User: The target is a YhcH/YjgK/YiaL family protein: MIIDDLSHANRYLPIHPLFKEAFEFILRAHTQSLPPQKIYLKDERLIAIVEAREGRKRGEVPLEAHKKYIDMQYTLSGQEEIGWKWKGECQHFSEPYQDERDIMFFSDQPSLWIPMVKNKFVIFFPEDAHAPFVSNEHINKIIVKIAIE

The starting antibody Fv, with its heavy chain (HC) and light chain (LC) each numbered sequentially, is: VH: DVQLQESGPSLVKPSQTLSLTCSVTGDIDSFDPWSWIRKFPGNRLEYMGYVLNKPLLNYNPSLKSRISITRDTSKNQYYLDLNSVTTEDTATYYCANDVLQYWGQGTLVTVSA VL: DIVLTQSPATLSVTPGNSVSLSCRASQSVYSLLHWYQQKSHESPRLLIKAADQRLSGIPSRFSGSGSGTDFTLSINSVETEDFGMYFCQQSLSSNLTFGGGTKLEIK

Predicted complex (target, then binder):
Amino acid sequence: MIIDDLSHANRYLPIHPLFKEAFEFILRAHTQSLPPQKIYLKDERLIAIVEAREGRKRGEVPLEAHKKYIDMQYTLSGQEEIGWKWKGECQHFSEPYQDERDIMFFSDQPSLWIPMVKNKFVIFFPEDAHAPFVSNEHINKIIVKIAIE
Amino acid sequence: DVQLQESGPSLVKPSQTLSLTCSVTGDIDSFDPWSWIRKFPGNRLEYMGYVLNKPLLNYNPSLKSRISITRDTSKNQYYLDLNSVTTEDTATYYCANDVLQYWGQGTLVTVSA
Amino acid sequence: DIVLTQSPATLSVTPGNSVSLSCRASQSVYSLLHWYQQKSHESPRLLIKAADQRLSGIPSRFSGSGSGTDFTLSINSVETEDFGMYFCQQSLSSNLTFGGGTKLEIK
Repeated sequence: MIIDDLSHANRYLPIHPLFKEAFEFILRAHTQSLPPQKIYLKDERLIAIVEAREGRKRGEVPLEAHKKYIDMQYTLSGQEEIGWKWKGECQHFSEPYQDERDIMFFSDQPSLWIPMVKNKFVIFFPEDAHAPFVSNEHINKIIVKIAIE
Repeated sequence: DVQLQESGPSLVKPSQTLSLTCSVTGDIDSFDPWSWIRKFPGNRLEYMGYVLNKPLLNYNPSLKSRISITRDTSKNQYYLDLNSVTTEDTATYYCANDVLQYWGQGTLVTVSA
Repeated sequence: DIVLTQSPATLSVTPGNSVSLSCRASQSVYSLLHWYQQKSHESPRLLIKAADQRLSGIPSRFSGSGSGTDFTLSINSVETEDFGMYFCQQSLSSNLTFGGGTKLEIK
């Protein structure tokens, strides 16, 4: 897991060839108030998801993880918290891996909670189980999915 | 309020480097892209590129071999260098910020012998 | 490059009438399409961002619509200060591109 300020984005560009475009999209889009939609920036290899929904309570949000994609997440509006736990410590599937959705769910409790403040981004690798959209507010956010291959 | 002001020469000879400065005053988000745009005779707009933080920048592919966009955060200034100019580079040059929301007044640059 | 085609190139209108300006993209730009006004001797001014989001301080007679490849800027009851150039611009690609513009002039 990586959590940092957008001003430090250049530190992480060597990790994946598509990180530069992922950060550039967030930087272009974060002031544009885009409607919820799915944008294919480079076919299935780089996908931007603009998502909006009512926040949920900590106890209502299972940990999720992915196998095929890295998640880069940025909260546009609302006070979001994201729960995190190392997948290797998750002991209880609530839903097994679904290949067509690239997702699995765990009922384990997060090890920590990340407050998403202005200019903060988080990167979740496949080993990072996360519980997003925790808030008392309506949340708007960008999720950029970066294919591992 | 945010104010952007271009400055530099109004006349440049062919084969020389065109160098412009954008001076910024006011309260802006330091994470927004700083862009250069030019308007040719005949009202055609061309996006030239942007800089945010090194090495986070992007140049128009048609200019990539000739262009450099840089910043000096201590002076609140952004710079455009366009090498090897020709008469076809005659245009009004603008700096802009926040995905082209804030624009300078523009500066006309004529490339002529 | 993503090509934006604006039509008509020139639009003559009597003040008080309504007009629509067209922008067509060579591929889907989703909602990442923006509209600018440029009057004589002025810098471009952003009117509408993200297809339909009017900026603060822009008169309500301006509205944007569309998604994907086809976009429209509408001006209800054109006023004399509205004459000038109108450009569309896409931000889907890091290589931002503009349309060729529509000149709005008095009939």

Advisor: Every structure and effect discussed here is a computed prediction, unconfirmed by experiment.

User: HC L52, in CDR-H2, rests against target L27. Is the HC L52P mutant predicted to bind more strongly?

Advisor: No, it is predicted to bind far more weakly, so the starting design stays. Proline holds no steady target contact, while HC Y50 loses its hydrogen bond and packing with target E24, and HC V99 leaves target R28. Proline's constrained backbone probably distorts the loop, spreading the damage.

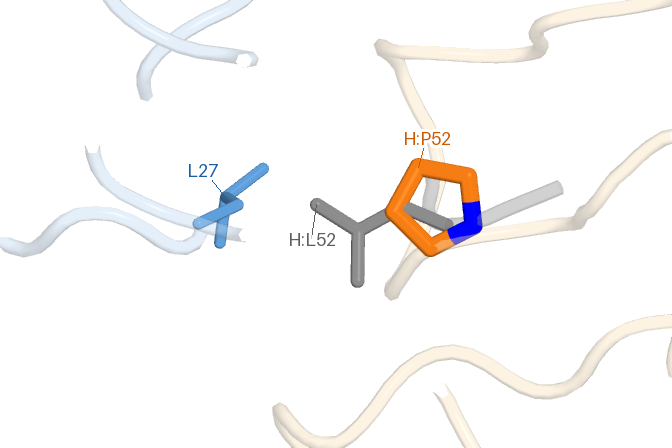
HC L52P beside target L27, with the old side chain gray, the new one orange and the target's residues blue. Throughout, dashed lines are the polar contacts of just the one model drawn; the text counts only contacts that most of the models share.

User: HC L57 hydrogen-bonds to target K20 through its backbone. With HC L57F, would the complex be more or less stable?

Advisor: About equally stable in the prediction, so leucine stays. Phenylalanine makes the same bond, which plausibly depends little on the side chain.

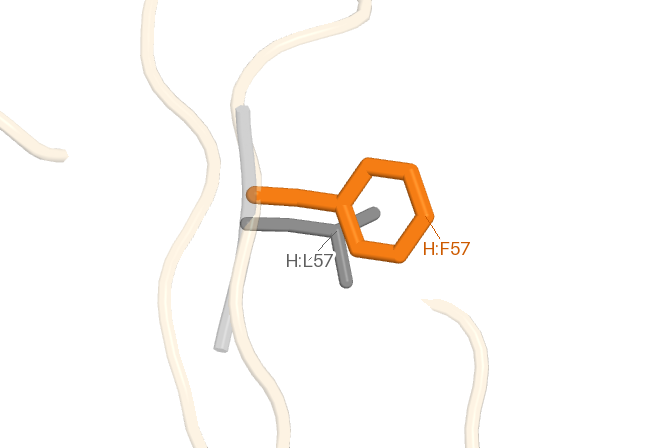
HC L57F, with no target residue near enough to draw.

User: Neighboring HC L56 only grazes target A9, E24 and L27. Describe the predicted binding consequence of HC L56G.

Advisor: Decline, and the edit is dropped. Glycine just brushes target N10. HC N53 gains contact with target S7 and HC N58 with target E24, so the contacts alone don't explain the loss. Glycine may leave the loop too flexible.

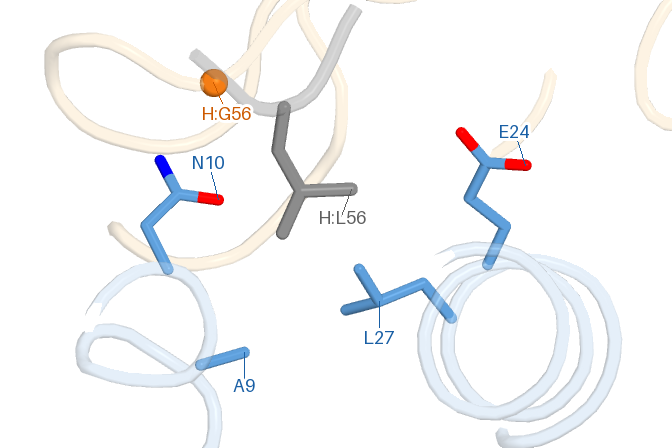
HC L56G with target A9, N10, E24 and L27.

User: LC S94, in CDR-L3, hydrogen-bonds to target E24 and R28. True or false: with LC S94G, the binder no longer binds as well as the best design so far.

Advisor: False; it is expected to bind about as well, though the edit isn't kept. Glycine gives up both bonds and only skims target R28. Those bonds may contribute little more than bonds to water would.

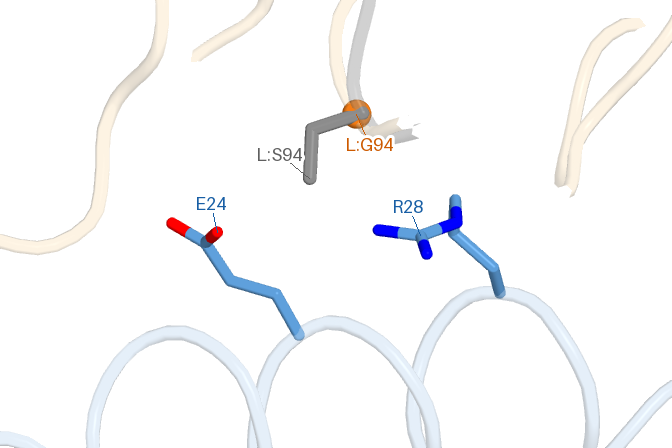
HC-partnered light chain edit LC S94G with target E24 and R28.

User: The backbone of LC L92 hydrogen-bonds to target R28. Is the LC L92I mutant predicted to bind more strongly?

Advisor: No, it appears comparable, and leucine remains. Isoleucine preserves the bond and adds a nonpolar contact with target L41, apparently too minor to matter.

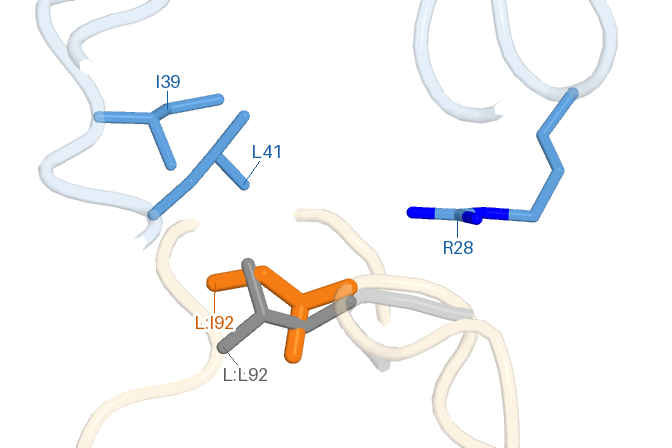
LC L92I with target R28, I39 and L41.

User: HC P55, in CDR-H2, sits against target N10. If HC P55A went in, would the complex be more or less stable?

Advisor: More stable, as modelled, making this the best design so far. Alanine still meets target N10, and HC L56 now settles against target L27. Removing the proline ring may let the loop fit the target more closely.

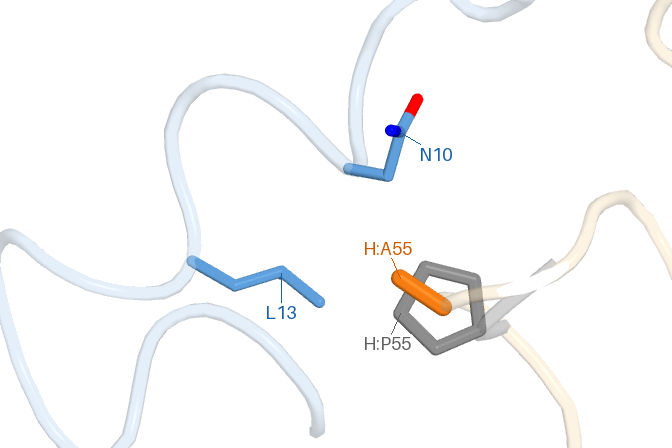
HC P55A with target N10 and L13.

User: In that design, HC L52 still contacts target L27. What is the predicted effect of adding HC L52I?

Advisor: None, so it isn't adopted. Isoleucine keeps that contact while others shift. HC F31 gains target L27, and HC L56 trades it for target L13 and E24. A salt bridge from HC D29 to target K118 goes, as does the bond from LC S94 to target E24. These changes may cancel, with isoleucine preserving a hydrophobic fit that proline cannot.

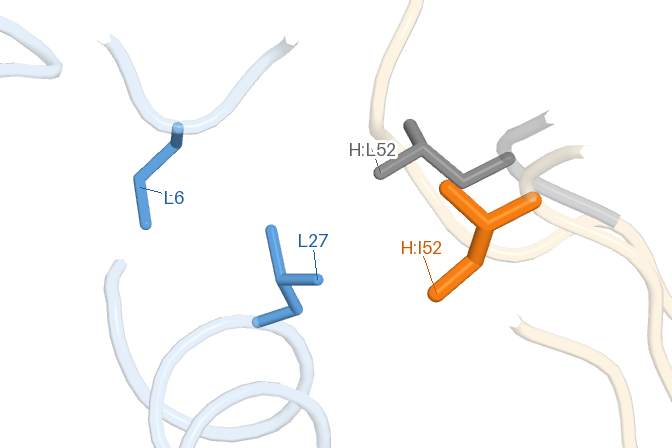
HC L52I with target L6 and L27.

User: Back at LC L92, with its backbone bond to target R28, true or false: LC L92F binds less well than the best design so far.

Advisor: False; predicted binding is about the same, and leucine stays. Phenylalanine retains the bond and reaches target I39 and L41, while LC H34 and LC K49 pick up contacts with target Q32. As with isoleucine, extra contact with this nonpolar patch seems to bring little.

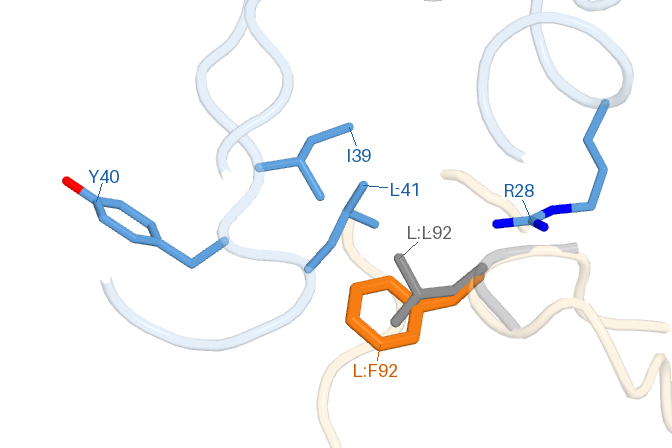
LC L92F with target R28, I39, Y40 and L41.

User: LC A50, in CDR-L2, lightly touches target L34. Is the LC A50K mutant predicted to bind more strongly?

Advisor: No, its computed binding is much weaker, and it is discarded. Lysine hydrogen-bonds to the backbone of target S33, but LC Q53 loses its own bond and packing there, and LC L32 parts from target L34. The long, charged side chain probably crowds a spot where alanine fits, displacing its neighbors.

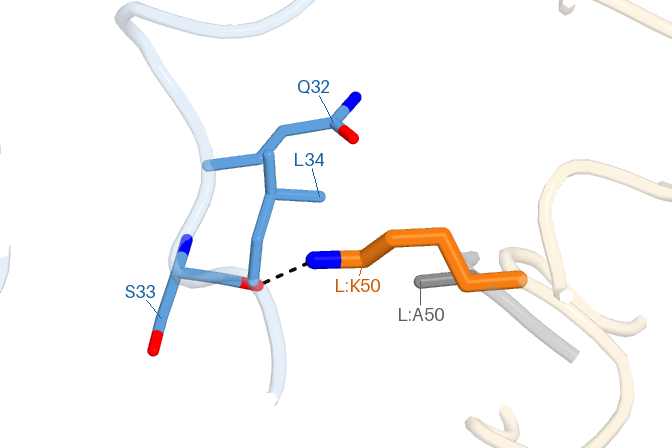
LC A50K with target Q32, S33 and L34.

User: HC L56 currently leans on target L27. Would HC L56I make the complex more or less stable?

Advisor: Less stable, by prediction, so leucine is retained. Isoleucine lies against target A9 and N10 instead. It is similarly hydrophobic, so the likely problem is shape: branching next to the backbone may suit this loop poorly.

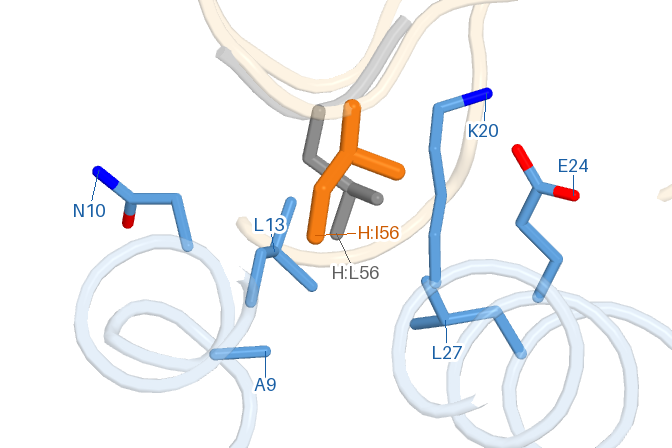
HC L56I with target A9, N10, L13, K20, E24 and L27.

User: HC D98, in CDR-H3, hydrogen-bonds to target T31 in the starting design but hardly reaches it now. Give a verdict on the predicted binding consequence of HC D98L.

Advisor: Improvement. The edit joins HC P55A in the best design so far. Leucine nestles against target L27 and R28. It probably suits that leucine and the nonpolar stretch of the arginine, while avoiding the cost of partly burying a poorly paired charge.

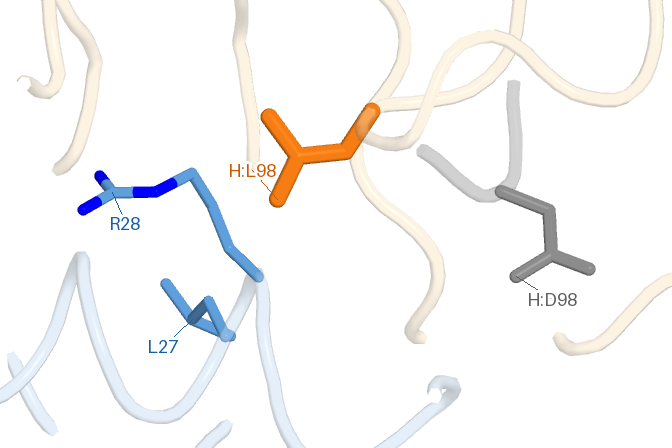
HC D98L with target L27 and R28, the old binder overlaid on the new pose.

User: LC S93, in CDR-L3, makes only glancing contact with target R28. True or false: adding LC S93E weakens binding.

Advisor: False; it is modelled as binding about as well, and serine stays. Glutamate could in principle pair with arginine, but its contact with target R28 remains marginal, with no salt bridge.

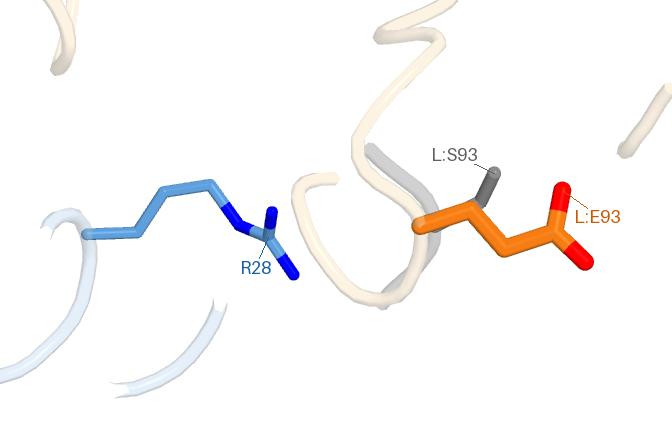
LC S93E with target R28.

User: Is LC S93I, replacing the same serine at the edge of target R28, predicted to bind more strongly?

Advisor: No, it appears comparable and isn't kept. Isoleucine also just skims target R28, suggesting that a hydrophobic side chain finds little to cover here.

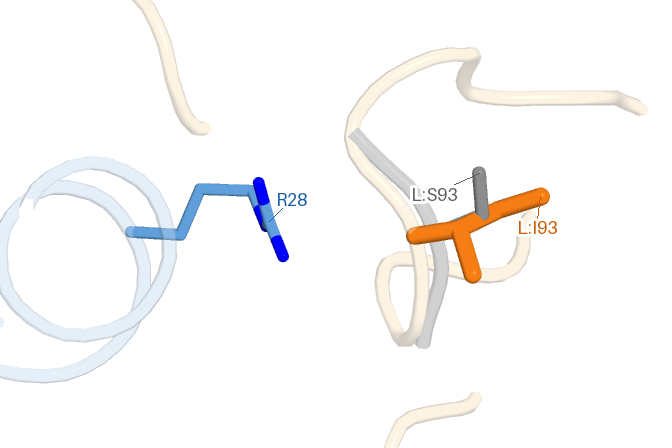
LC S93I with target R28.

User: If LC S93D replaced that serine near target R28, would the complex be more or less stable?

Advisor: About equally stable, as computed, so serine again remains. Aspartate scarcely meets target R28 either. With two acids and a hydrophobic residue all tolerated, this position looks peripheral.

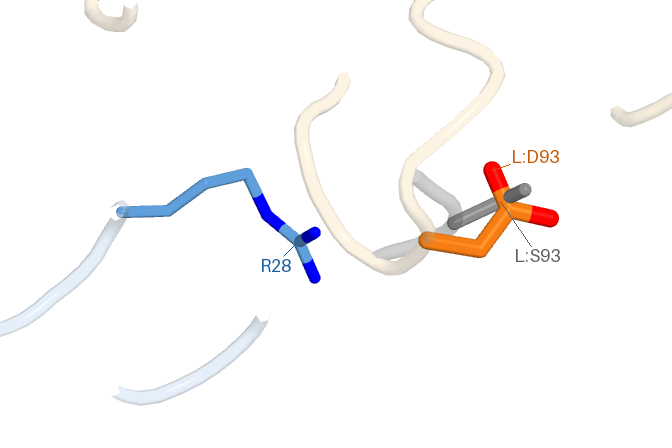
LC S93D with target R28.

User: In the best design so far, HC L56 now lies against target K20. What verdict describes the predicted effect of HC L56Q on binding?

Advisor: Decline, so leucine stays. Glutamine hydrogen-bonds to the backbone of target L6 and contacts target N10. HC F31 gains target D5, but HC Y50 loses its packing against target E24. The polar side chain may draw the loop away from a better fit. Glycine, isoleucine and glutamine all end up near target N10, and all fare worse.

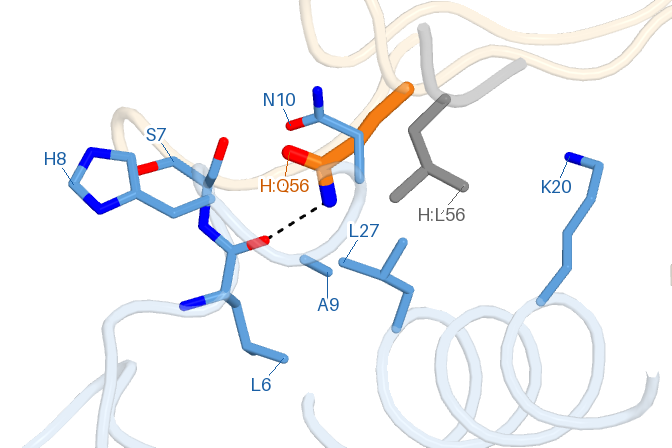
HC L56Q with target L6, S7, H8, A9, N10, K20 and L27.

User: HC A55 touches target N10. True or false: with HC A55N, the binder no longer binds as well as the best design so far.

Advisor: False; expected binding is similar, and alanine is kept. Asparagine contacts target N10 too. This fits the idea that the earlier gain comes from removing proline more than from anything particular to alanine.

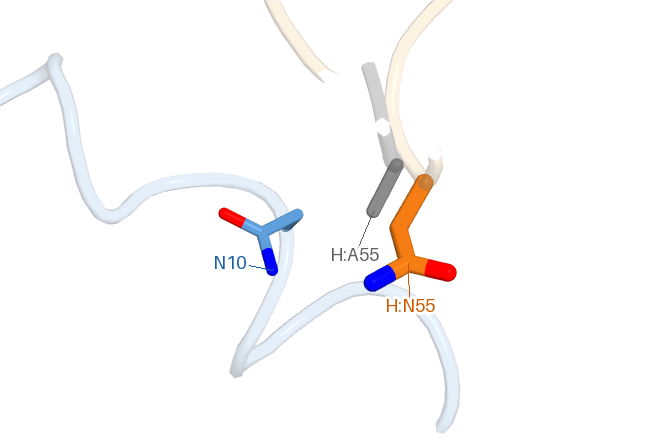
HC A55N with target N10.

User: HC F31, in CDR-H1, rests on target S7, H30 and N119. Is the HC F31I mutant predicted to bind more strongly?

Advisor: No, it appears comparable, so phenylalanine stays. Isoleucine holds those contacts and adds target L6, suggesting that nonpolar bulk can serve here without an aromatic ring.

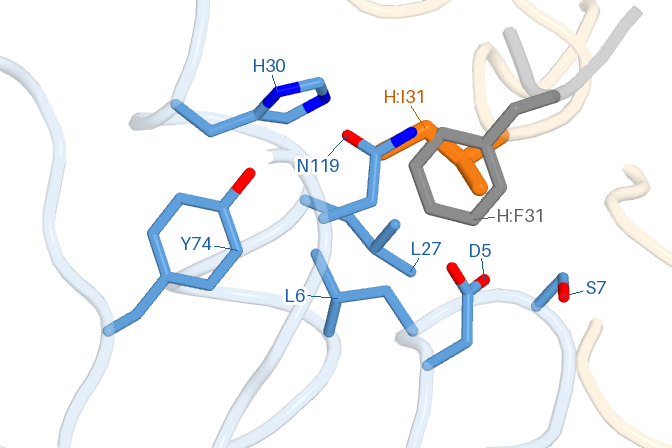
HC F31I with target D5, L6, S7, L27, H30, Y74 and N119.

User: Which design is best overall?

Advisor: HC P55A/D98L, which is predicted to bind far better than the start and has a confidently modelled interface. Its sequence is: VH: DVQLQESGPSLVKPSQTLSLTCSVTGDIDSFDPWSWIRKFPGNRLEYMGYVLNKALLNYNPSLKSRISITRDTSKNQYYLDLNSVTTEDTATYYCANLVLQYWGQGTLVTVSA VL: DIVLTQSPATLSVTPGNSVSLSCRASQSVYSLLHWYQQKSHESPRLLIKAADQRLSGIPSRFSGSGSGTDFTLSINSVETEDFGMYFCQQSLSSNLTFGGGTKLEIK

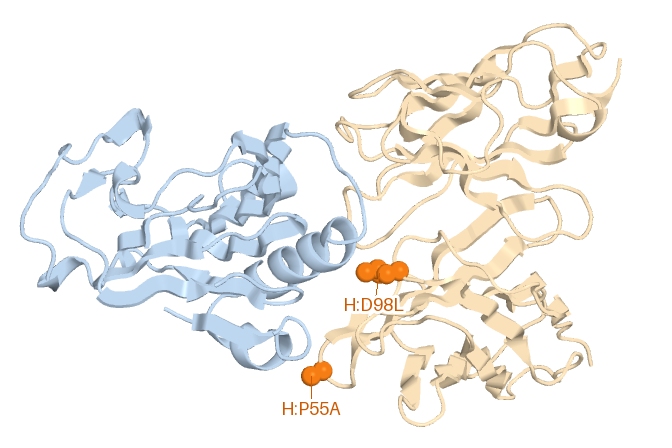
The whole final complex, with the target pale blue, the binder pale orange and the HC P55A/D98L side chains as orange spheres.

User: What does this target want from a binder?

Advisor: The predictions favor nonpolar side chains along the target's helical stretch from K20 to R28. That means leucine at HC 98 against target L27 and R28, leucine or isoleucine at HC 52 against target L27, and leucine at HC 56. At HC 55, alanine beats proline and asparagine does about as well as alanine, while HC 31 accepts phenylalanine or isoleucine.

Around these, HC Y50 bonds to target E24 and HC V99 meets target R28, while LC Y30, S31, L32 and Q53 engage the target between S33 and Y40. None of these is edited, so their side-chain needs are untested. HC 57 and LC 92, which bond through their backbones, tolerate the substitutions tried without benefit, as do LC 93 and LC 94.

The predictions argue most strongly against proline at HC 52 and lysine in place of the small LC A50, and also against glycine, isoleucine or glutamine at HC 56. They favor preserving the surrounding packing over gaining a hydrogen bond at its expense.